# Recognizing a helix and a strand edge on a bacterial dehydratase

The site on hydroxymyristoyl-ACP dehydratase from Burkholderiaceae posed a mixed chemical problem. Nonpolar side chains from a helix and a neighboring strand lay among charged groups and backbone amides, so a partner had to cover a greasy surface without stranding the polar atoms around it. The starting design was a 75-residue minibinder.

Target sequence: MMTVTGGARCVIRDTVDASHAAIPGHFPGHPVVPAVVLLERVSRAVAQSYAGAAITRIEHVKFVEVLRPGEPFEIVLSIDDDIVSFQCAKDAGSLFASGRLRAEVNAA

Starting binder: MDIFDYMRLADDSVLLEPNNEISADVEDLGDGKLRFTLRVRNTKTKKIRTYVLTITVDEDGKVLYYSIRYTEKKE

Predicted starting complex, target first:
């Protein structure tokens, strides 16, 4: 549910399929989801929640543990003006990534 | 044209090391040139790797070519 001006909170469930083009080469026998793939999913979630938005700056992002293909996870977004805060957690409840980004809206 | 396209050019394997902290920005230098800076800090080893890309784009924003350099320091 969208909240009033000054902030919005969204929860998006996702997974990165083992067939994703970025998974080969990272690493045979021990596939992991590269950081850029995870962050592209965050960016897509932002664009779905805020039409025309694109990420233009990474203020900071912290990684705690790897994400493997097929693992379900949630992205929790908080958007206030051009500041996007996010947290990513697996179904077991463990937080594996978080950060703060800057977005620009290219409204027509 | 999302900042993560440039991050992929610099280093697409960053999440392979837990305890990494990242920041990044893009600066418009004019004349179709951009500077992308990516900082990766490992909180256990205290090493900071800084990638600096100078990127040339065409009128549609497509990357024509880029140069990359990086340094690594212990904090």
């Amino acid at each position: 549910m969208m909240t009033v001006t000054g902030g919005a909170r969204c929860v998006i469930r996702d997974t990165v399929d083992a067939s994703h083009a970025a998974i080969p080469g990272h690493f045979p026998g021990h596939p992991v989801v590269p950081a850029v793939v995870l962050l592209e999913r965050v960016s897509r979630a932002v664009a779905q929640s805020y039409a025309g938005a694109a990420i233009t700056r990474i203020e900071h992002v912290k990684f705690v543990e790897v994400l493997r293909p097929g693992e379900p996870f949630e992205i929790v977004l908080s958007i206030d003006d051009d500041i996007v805060s996010f947290q990513c957690a697996k179904d077991a409840g463990s937080l594996f990534a978080s950060g703060r980004l800057r977005a620009e809206v290219n409204a027509a | 044209m999302d900042i993560f396209d440039y991050m992929r050019l610099a280093d697409d394997s960053v999440l392979l090391e837990p305890n990494n902290e990242i920041s990044a920005d893009v600066e418009d230098l004019g004349d179709g040139k951009l500077r992308f800076t990516l900082r990766v800090r490992n909180t256990k080893t205290k090493k900071i790797r800084t990638y600096v890309l100078t990127i040339t784009v065409d009128e549609d924003g497509k990357v024509l070519y880029y140069s990359i350099r990086y340094t690594e320091k212990k904090e």

All structures and binding effects described here were computed, and none was measured. Each mutant was made from, and compared with, the best design so far, called the template. Substitutions always refer to the binder, and the target's residues are marked as such.

## 1. Phe4→Leu, Pro18→Ala, Ile22→Leu, Asp25→Arg

Phe4, in the binder's first helix, lay against target Leu39, Ser43, Ile55 and Ile58, and loop residue Pro18 against target Val64 and Glu65. In the first strand, Ile22 touched target Ile58 and Phe63, and Asp25 touched target Arg57.

Predicted binding was stronger, and this mutant became the template. Leu4 rested on target Leu39 and Glu40, Ala18 made only slight contact, Leu22 kept the backbone hydrogen bond to target Val61, and Arg25 stayed against target Arg57. Binder Asp5 no longer sat near the like charge of target Glu40, and binder Asp12 and Leu16 reached target His26. The gain may have come from this resettling, with no single substitution identifiable as its cause.

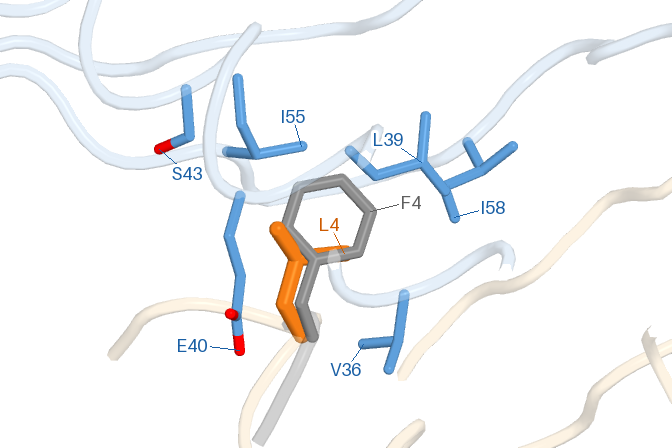
Phe4→Leu near target Leu39, Glu40 and Ile58, with the old side chain gray, the new one orange and target residues blue. The close-ups each come from a single predicted structure, whose polar contacts are dashed; the description keeps to bonds found in a majority of the models.

## 2. Asp2→Phe, Asp11→Gln, Leu15→Thr

Among these loop residues, Asp2 hydrogen-bonded to target Ser43, Asp11 had no lasting contact, and Leu15 grazed target Ala35.

The mutant ranked far worse. Gln11 reached target Val36, but Phe2 and Thr15 found no steady partner. Binder Ile3 also lost its backbone hydrogen bond to target Ile55, suggesting a loosened N-terminus.

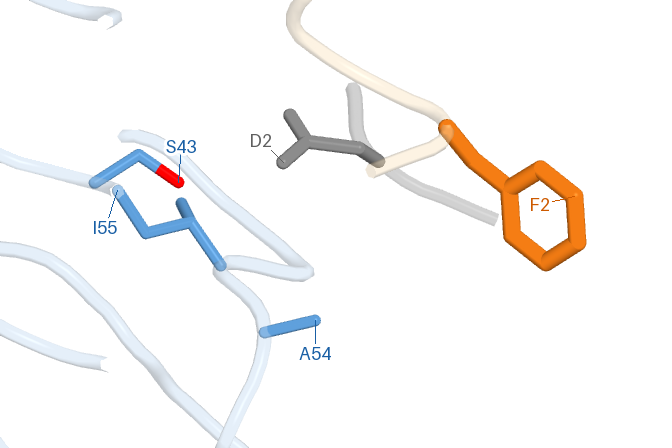
Asp2→Phe beside target Ser43, Ala54 and Ile55.

## 3. Asp2→Glu, Arg8→Gln, Ser13→Leu

Helix residue Arg8 formed a salt bridge with target Glu40. Asp2 bonded to target Ser43, while loop residue Ser13 brushed target His26 and Phe27.

Predicted affinity was much lower. Glu2 moved to target Ala54, Gln8 lay on target Val36, and Leu13 made no steady contact. Neutral glutamine could not replace the ion pair, a plausible source of the loss.

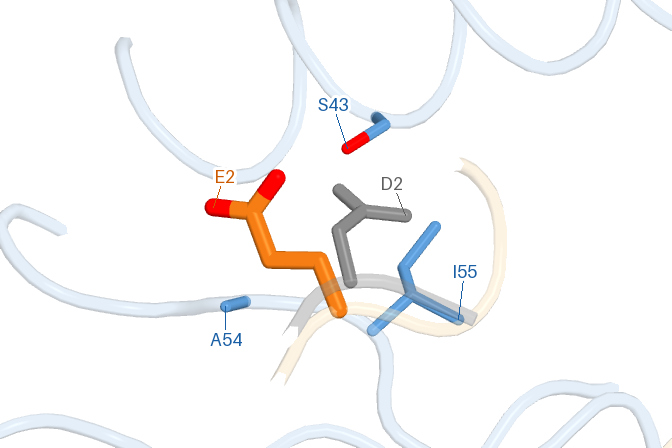
Asp2→Glu with target Ser43, Ala54 and Ile55.

## 4. Asp2→Lys, Asn19→Phe, Glu21→Lys, Leu22→Met

Besides Asp2 at target Ser43, this mutant altered the binder's first strand. Asn19 and Leu22 made backbone hydrogen bonds to target Phe63 and Val61, and Glu21 hydrogen-bonded to target His60 while lying against Lys62.

Predicted binding was far weaker, and no reliable complex emerged. Lys21 would have put a positive charge beside target Lys62, though that repulsion was only one possible cause.

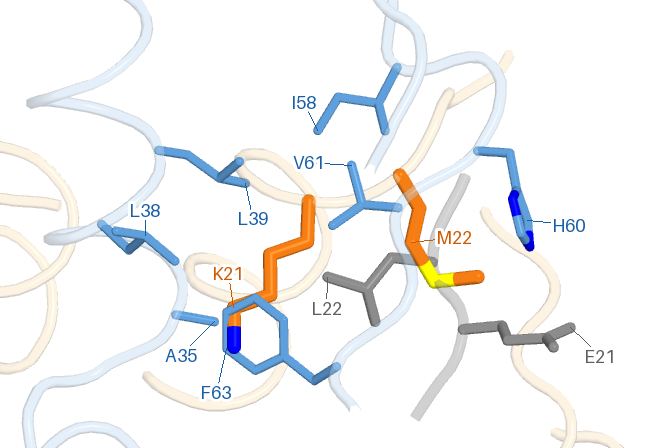
Leu22→Met and Glu21→Lys, overlaid on the template's pose near target His60, Val61 and Phe63.

## 5. Asp12→Gln, Ala18→Met, Leu22→Tyr

Loop residue Asp12 hydrogen-bonded to target His26, Ala18 skimmed target Phe63 through Glu65, and Leu22 paired with the backbone of target Val61.

This combination ranked much worse. Gln12 lost its partner, but Met18 touched target Glu65 and Val66, and Tyr22 kept the backbone bond while meeting target Ala35, Val61 and Phe63. The added contacts did not explain the decline.

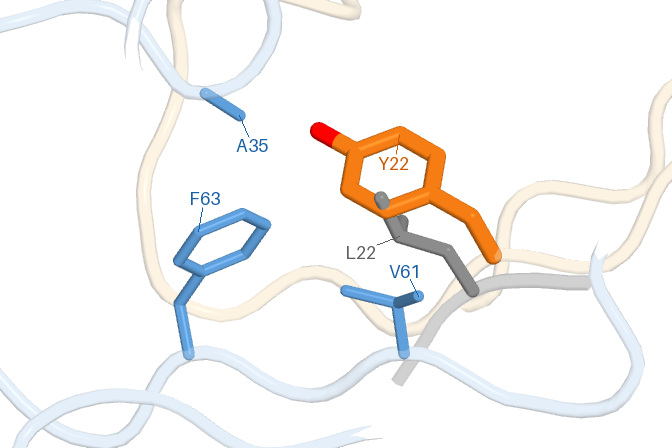
Leu22→Tyr among target Ala35, Val61 and Phe63.

## 6. Met7→Tyr, Ser13→Pro, Leu22→Tyr, Ser23→Lys

Helix residue Met7 covered target Val36 and Leu39, and Leu22 bonded to target Val61. Ser13 lightly touched target His26 and Phe27, as Ser23 did target Ile58 and Glu59.

Predicted affinity fell sharply, and the binder's placement became uncertain. Two rigid aromatic rings may have crowded the nonpolar patch between the target's helix and strand.

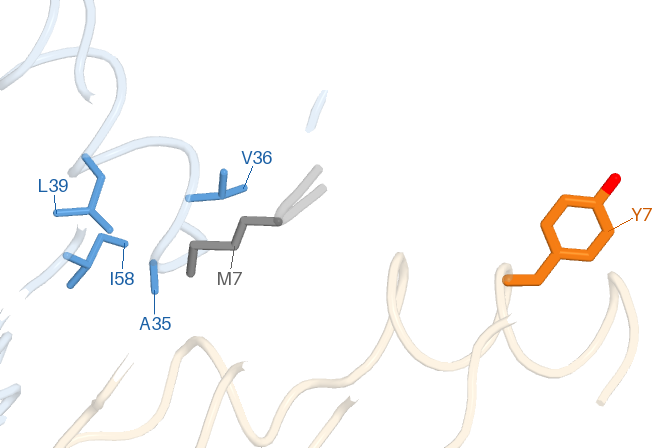
Met7→Tyr, superimposed on the template's pose by target Val36, Leu39 and Ile58.

## 7. Ser13→His, Asn19→Leu, Asn20→Trp, Arg25→Gln

Asn19 and Asn20 both made backbone hydrogen bonds to target Phe63. Arg25 lay on target Arg57, and Ser13 was marginally in touch with target His26 and Phe27.

The result was much weaker predicted binding. His13 had no steady partner, and Gln25 hydrogen-bonded to target Arg57. Trp20 kept its backbone bond and touched target Ala35 and Phe63, whereas Leu19 exchanged its bond for contact with target Val64. Extra bulk may have disturbed the start of the strand pairing.

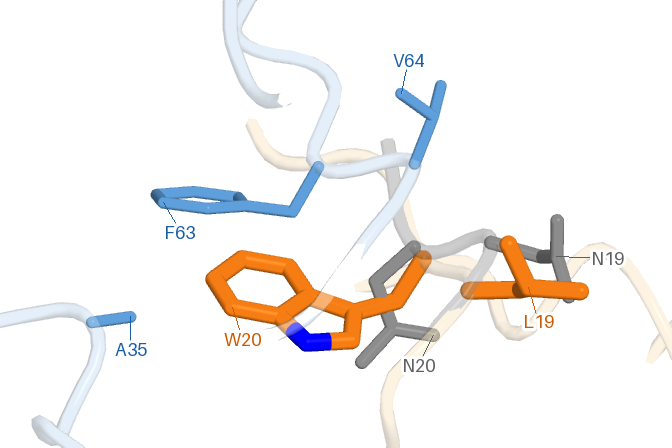
Asn20→Trp and Asn19→Leu near target Ala35, Phe63 and Val64.

## 8. Arg8→Met, Ser13→Ala, Asn20→Glu

Arg8 supplied the salt bridge to target Glu40, Ser13 grazed target His26 and Phe27, and Asn20 paired with target Phe63.

The mutant ranked far below the template. Glu20 retained the backbone bond, Ala13 had no lasting contact, and Met8 settled on target Val36. As in mutant 3, nonpolar contact apparently could not repay the lost ion pair, although neither mutant isolated that change.

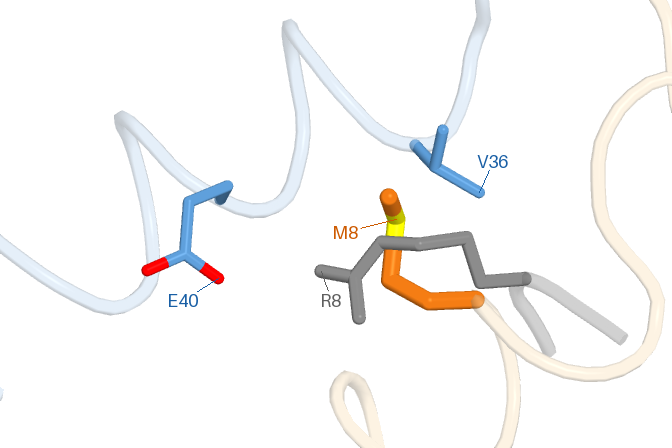
Arg8→Met beside target Val36 and Glu40.

## 9. Ile3→Lys, Asn19→Met, Asn20→Asp, Ser23→Tyr

Ile3, at the start of the helix, bonded to the backbone of target Ile55 and rested on target Ile55, Thr56 and Arg57. Both asparagines paired with target Phe63, and Ser23 brushed target Ile58 and Glu59.

Predicted binding was greatly weakened, with no dependable pose. Lysine may have fitted poorly where a branched hydrocarbon had sat near target Arg57, but the strand substitutions could equally have contributed.

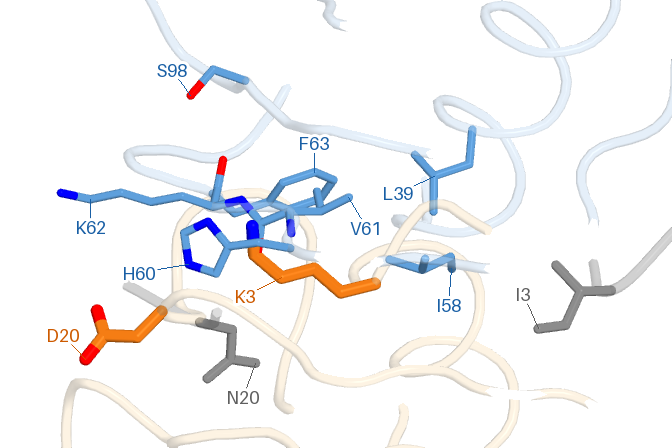
Ile3→Lys and Asn20→Asp, placed on the template's pose with target Leu39, Ile58 and Phe63.

## 10. Met1→Arg, Leu4→Lys, Leu22→Thr

Met1 made glancing contact with target Ala54 through Thr56. Leu4 lay on target Leu39 and Glu40, and Leu22 paired with target Val61.

Predicted affinity was far lower, and the model settled on no clear arrangement. Both leucines had given way to more polar residues, which probably covered the nonpolar patch less well.

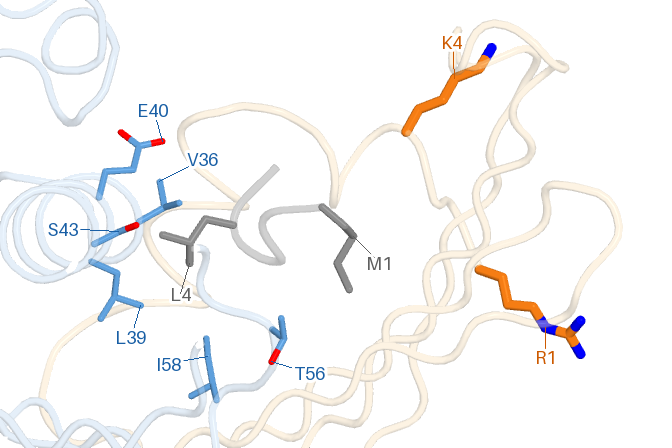
Leu4→Lys and Met1→Arg, overlaid on the template's pose near target Leu39, Glu40 and Thr56.

## 11. Glu21→Val, Leu22→Glu, Ser23→Met

In the template, Glu21 engaged target His60 and Lys62, Leu22 bonded to target Val61, and Ser23 skimmed target Ile58 and Glu59.

The mutant ranked much worse and could not be placed with confidence. Strand side chains alternate between two faces, and these substitutions reversed the pattern, presumably turning a carboxylate toward the nonpolar face and a hydrocarbon toward the polar one.

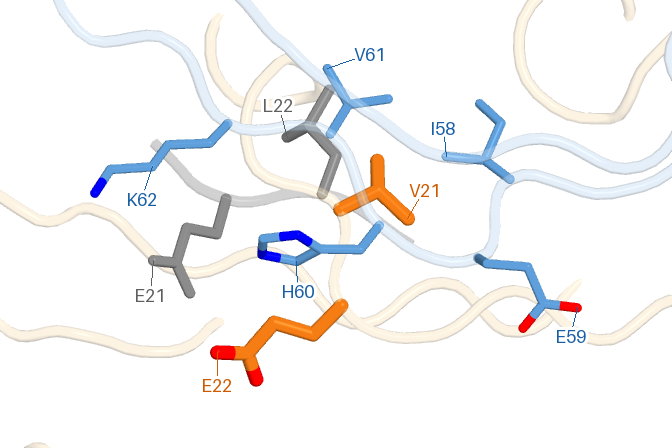
Glu21→Val and Leu22→Glu, set on the template's pose along target Ile58 through Lys62.

## 12. Leu15→Val, Asn20→Ala, Thr56→Ile

Leu15 grazed target Ala35, and Asn20 paired with target Phe63. Binder Thr56, in the third strand, had no steady target contact.

Predicted binding was essentially unchanged, and the template was retained. Val15 brushed target Phe27, Ile56 stayed out of contact, and Ala20 preserved the backbone bond, which evidently did not need an amide side chain. Binder Asp12 lost its bond to target His26, suggesting that this contact was dispensable.

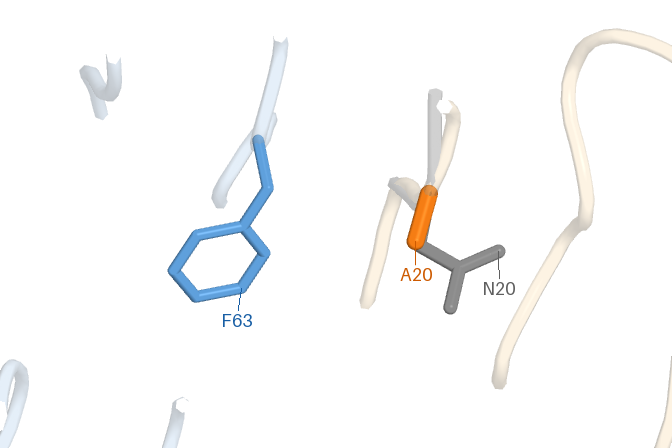
Asn20→Ala next to target Phe63.

## 13. Met1→Glu, Asp2→Glu, Leu15→Asn, Glu21→Phe

Met1 and Leu15 lightly touched target Ala54 through Thr56 and target Ala35, respectively. Asp2 hydrogen-bonded to target Ser43, and Glu21 to target His60.

Predicted affinity dropped steeply, leaving no trustworthy pose. Like lysine and valine before it, phenylalanine at position 21 removed a carboxylate that probably suited target His60 and Lys62, though other substitutions accompanied it each time.

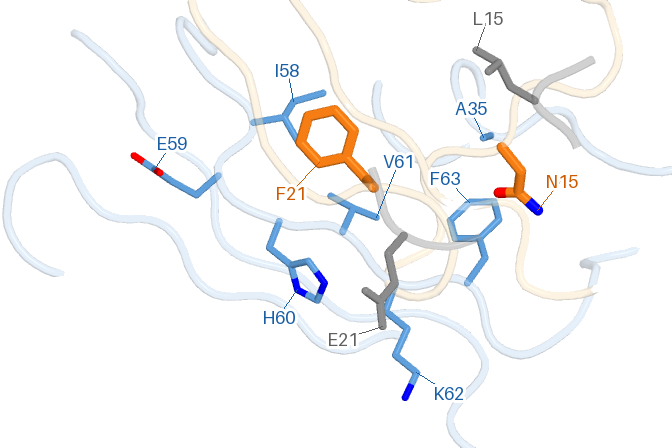
Glu21→Phe and Leu15→Asn, superimposed on the template's pose near target Ala35, His60 and Lys62.

## 14. Ile3→Leu, Ala18→Gln, Leu22→Lys

Ile3 rested on target Ile55 through Arg57, Ala18 skimmed target Phe63 through Glu65, and Leu22 paired with target Val61.

This mutant ranked far worse, without a well-defined complex. A charge at position 22, facing nonpolar target residues, was a likely liability, although the altered branching at position 3 may also have mattered.

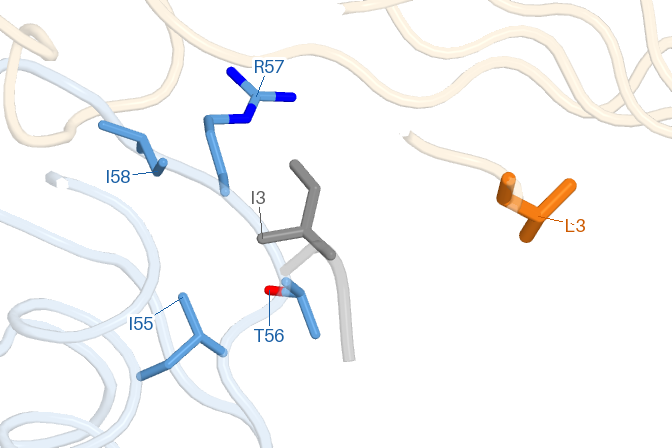
Ile3→Leu, placed on the template's pose against target Ile55 through Ile58.

## 15. Ser13→Ala, Leu16→Pro, Asn20→Ala

Loop residue Leu16 lay against target His26, Phe27, Val32 and Pro34. Ser13 brushed target His26 and Phe27, and Asn20 paired with target Phe63.

Predicted affinity was higher, and all three substitutions passed into the new template. Ala13 had no steady contact, Pro16 only grazed target Ala35 and Phe63, and Ala20 kept the backbone bond. Nearby, binder Leu15 now lay on target Val36, and binder Glu17 hydrogen-bonded to target His26. Proline restricts backbone rotation and may have organized the loop, but it was not tested alone.

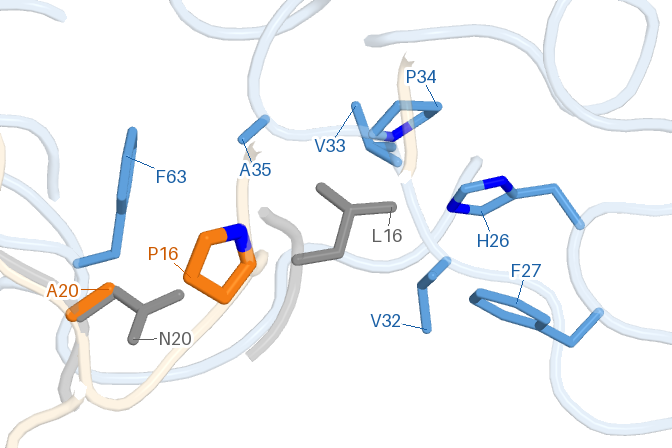
Leu16→Pro and Asn20→Ala with target His26, Phe27, Pro34 and Phe63.

## 16. Val14→Leu, Pro16→Tyr, Ala24→Gly

Val14 had no lasting contact, and Pro16 lightly touched target Ala35 and Phe63. Strand residue Ala24 both rested on target Ile58 and bonded to its backbone.

Predicted binding was much weaker. Leu14 grazed target Ala35 and Val36, Tyr16 found no partner, and Gly24 kept the bond but lost the packing. Binder Glu17 also let go of target His26. Removing proline and adding glycine may have made both loop and strand too flexible.

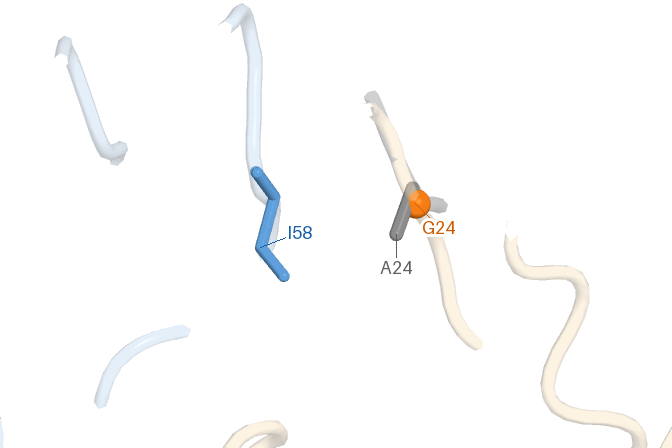
Ala24→Gly beside target Ile58.

## 17. Met1→Arg, Asp2→Arg, Phe36→Leu, Lys73→Arg

Met1 lay loosely by target Ala54, Ile55 and the target's C-terminus, while Asp2 hydrogen-bonded to target Ser43 and the target's Ile55 backbone. Binder Phe36 and Lys73, in the second and fourth strands, had no steady target contact.

The mutant ranked about the same, so the template stood. Leu36 and Arg73 remained out of contact, and both N-terminal arginines merely brushed target Ile55. The hydrogen bonds of Asp2 thus appeared expendable, making their loss a doubtful explanation for earlier declines.

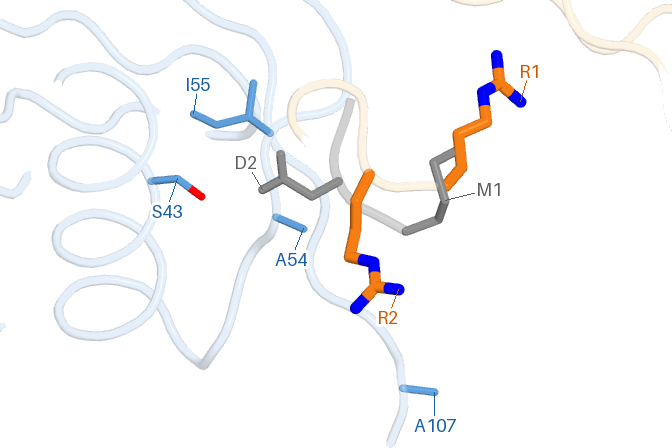
Met1→Arg and Asp2→Arg near target Ser43, Ala54, Ile55 and Ala107.

## The resulting design

Mutant 15 was the best overall, ranking far better than the start with a confidently predicted interface. It carried Phe4→Leu, Ser13→Ala, Leu16→Pro, Pro18→Ala, Asn20→Ala, Ile22→Leu and Asp25→Arg.

Final binder: MDILDYMRLADDAVLPEANAELSARVEDLGDGKLRFTLRVRNTKTKKIRTYVLTITVDEDGKVLYYSIRYTEKKE

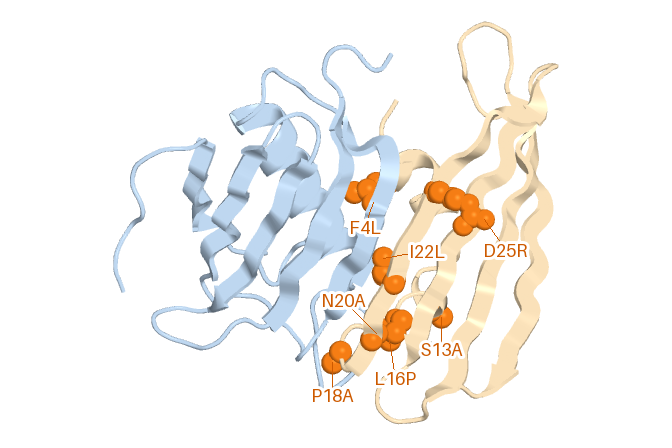
The final complex, with the target pale blue, the binder pale orange and side chains that differ from the start as orange spheres.

Because substitutions came in groups, the preferences at single positions remained inferences. The predictions favored a binder strand, residues 19 to 24, paired through its backbone with target Phe63, Val61 and Ile58. Along it they favored asparagine at 19, compact alanines at 20 and 24, glutamate at 21 toward target His60 and Lys62, and leucine at 22 against the nonpolar face.

In the helix, the predictions favored Ile3 on target Ile55 through Ile58, flexible nonpolar Leu4 and Met7 over target Leu39, and Arg8 opposite target Glu40. The preferred loop contained Pro16, with Glu17 reaching target His26, while the first two binder residues appeared more permissive. The changes to avoid, on these predictions, were polar, charged or aromatic residues at 22, bulky hydrophobes at 19 and 20, and loss of the complementary charges at 8 and 21.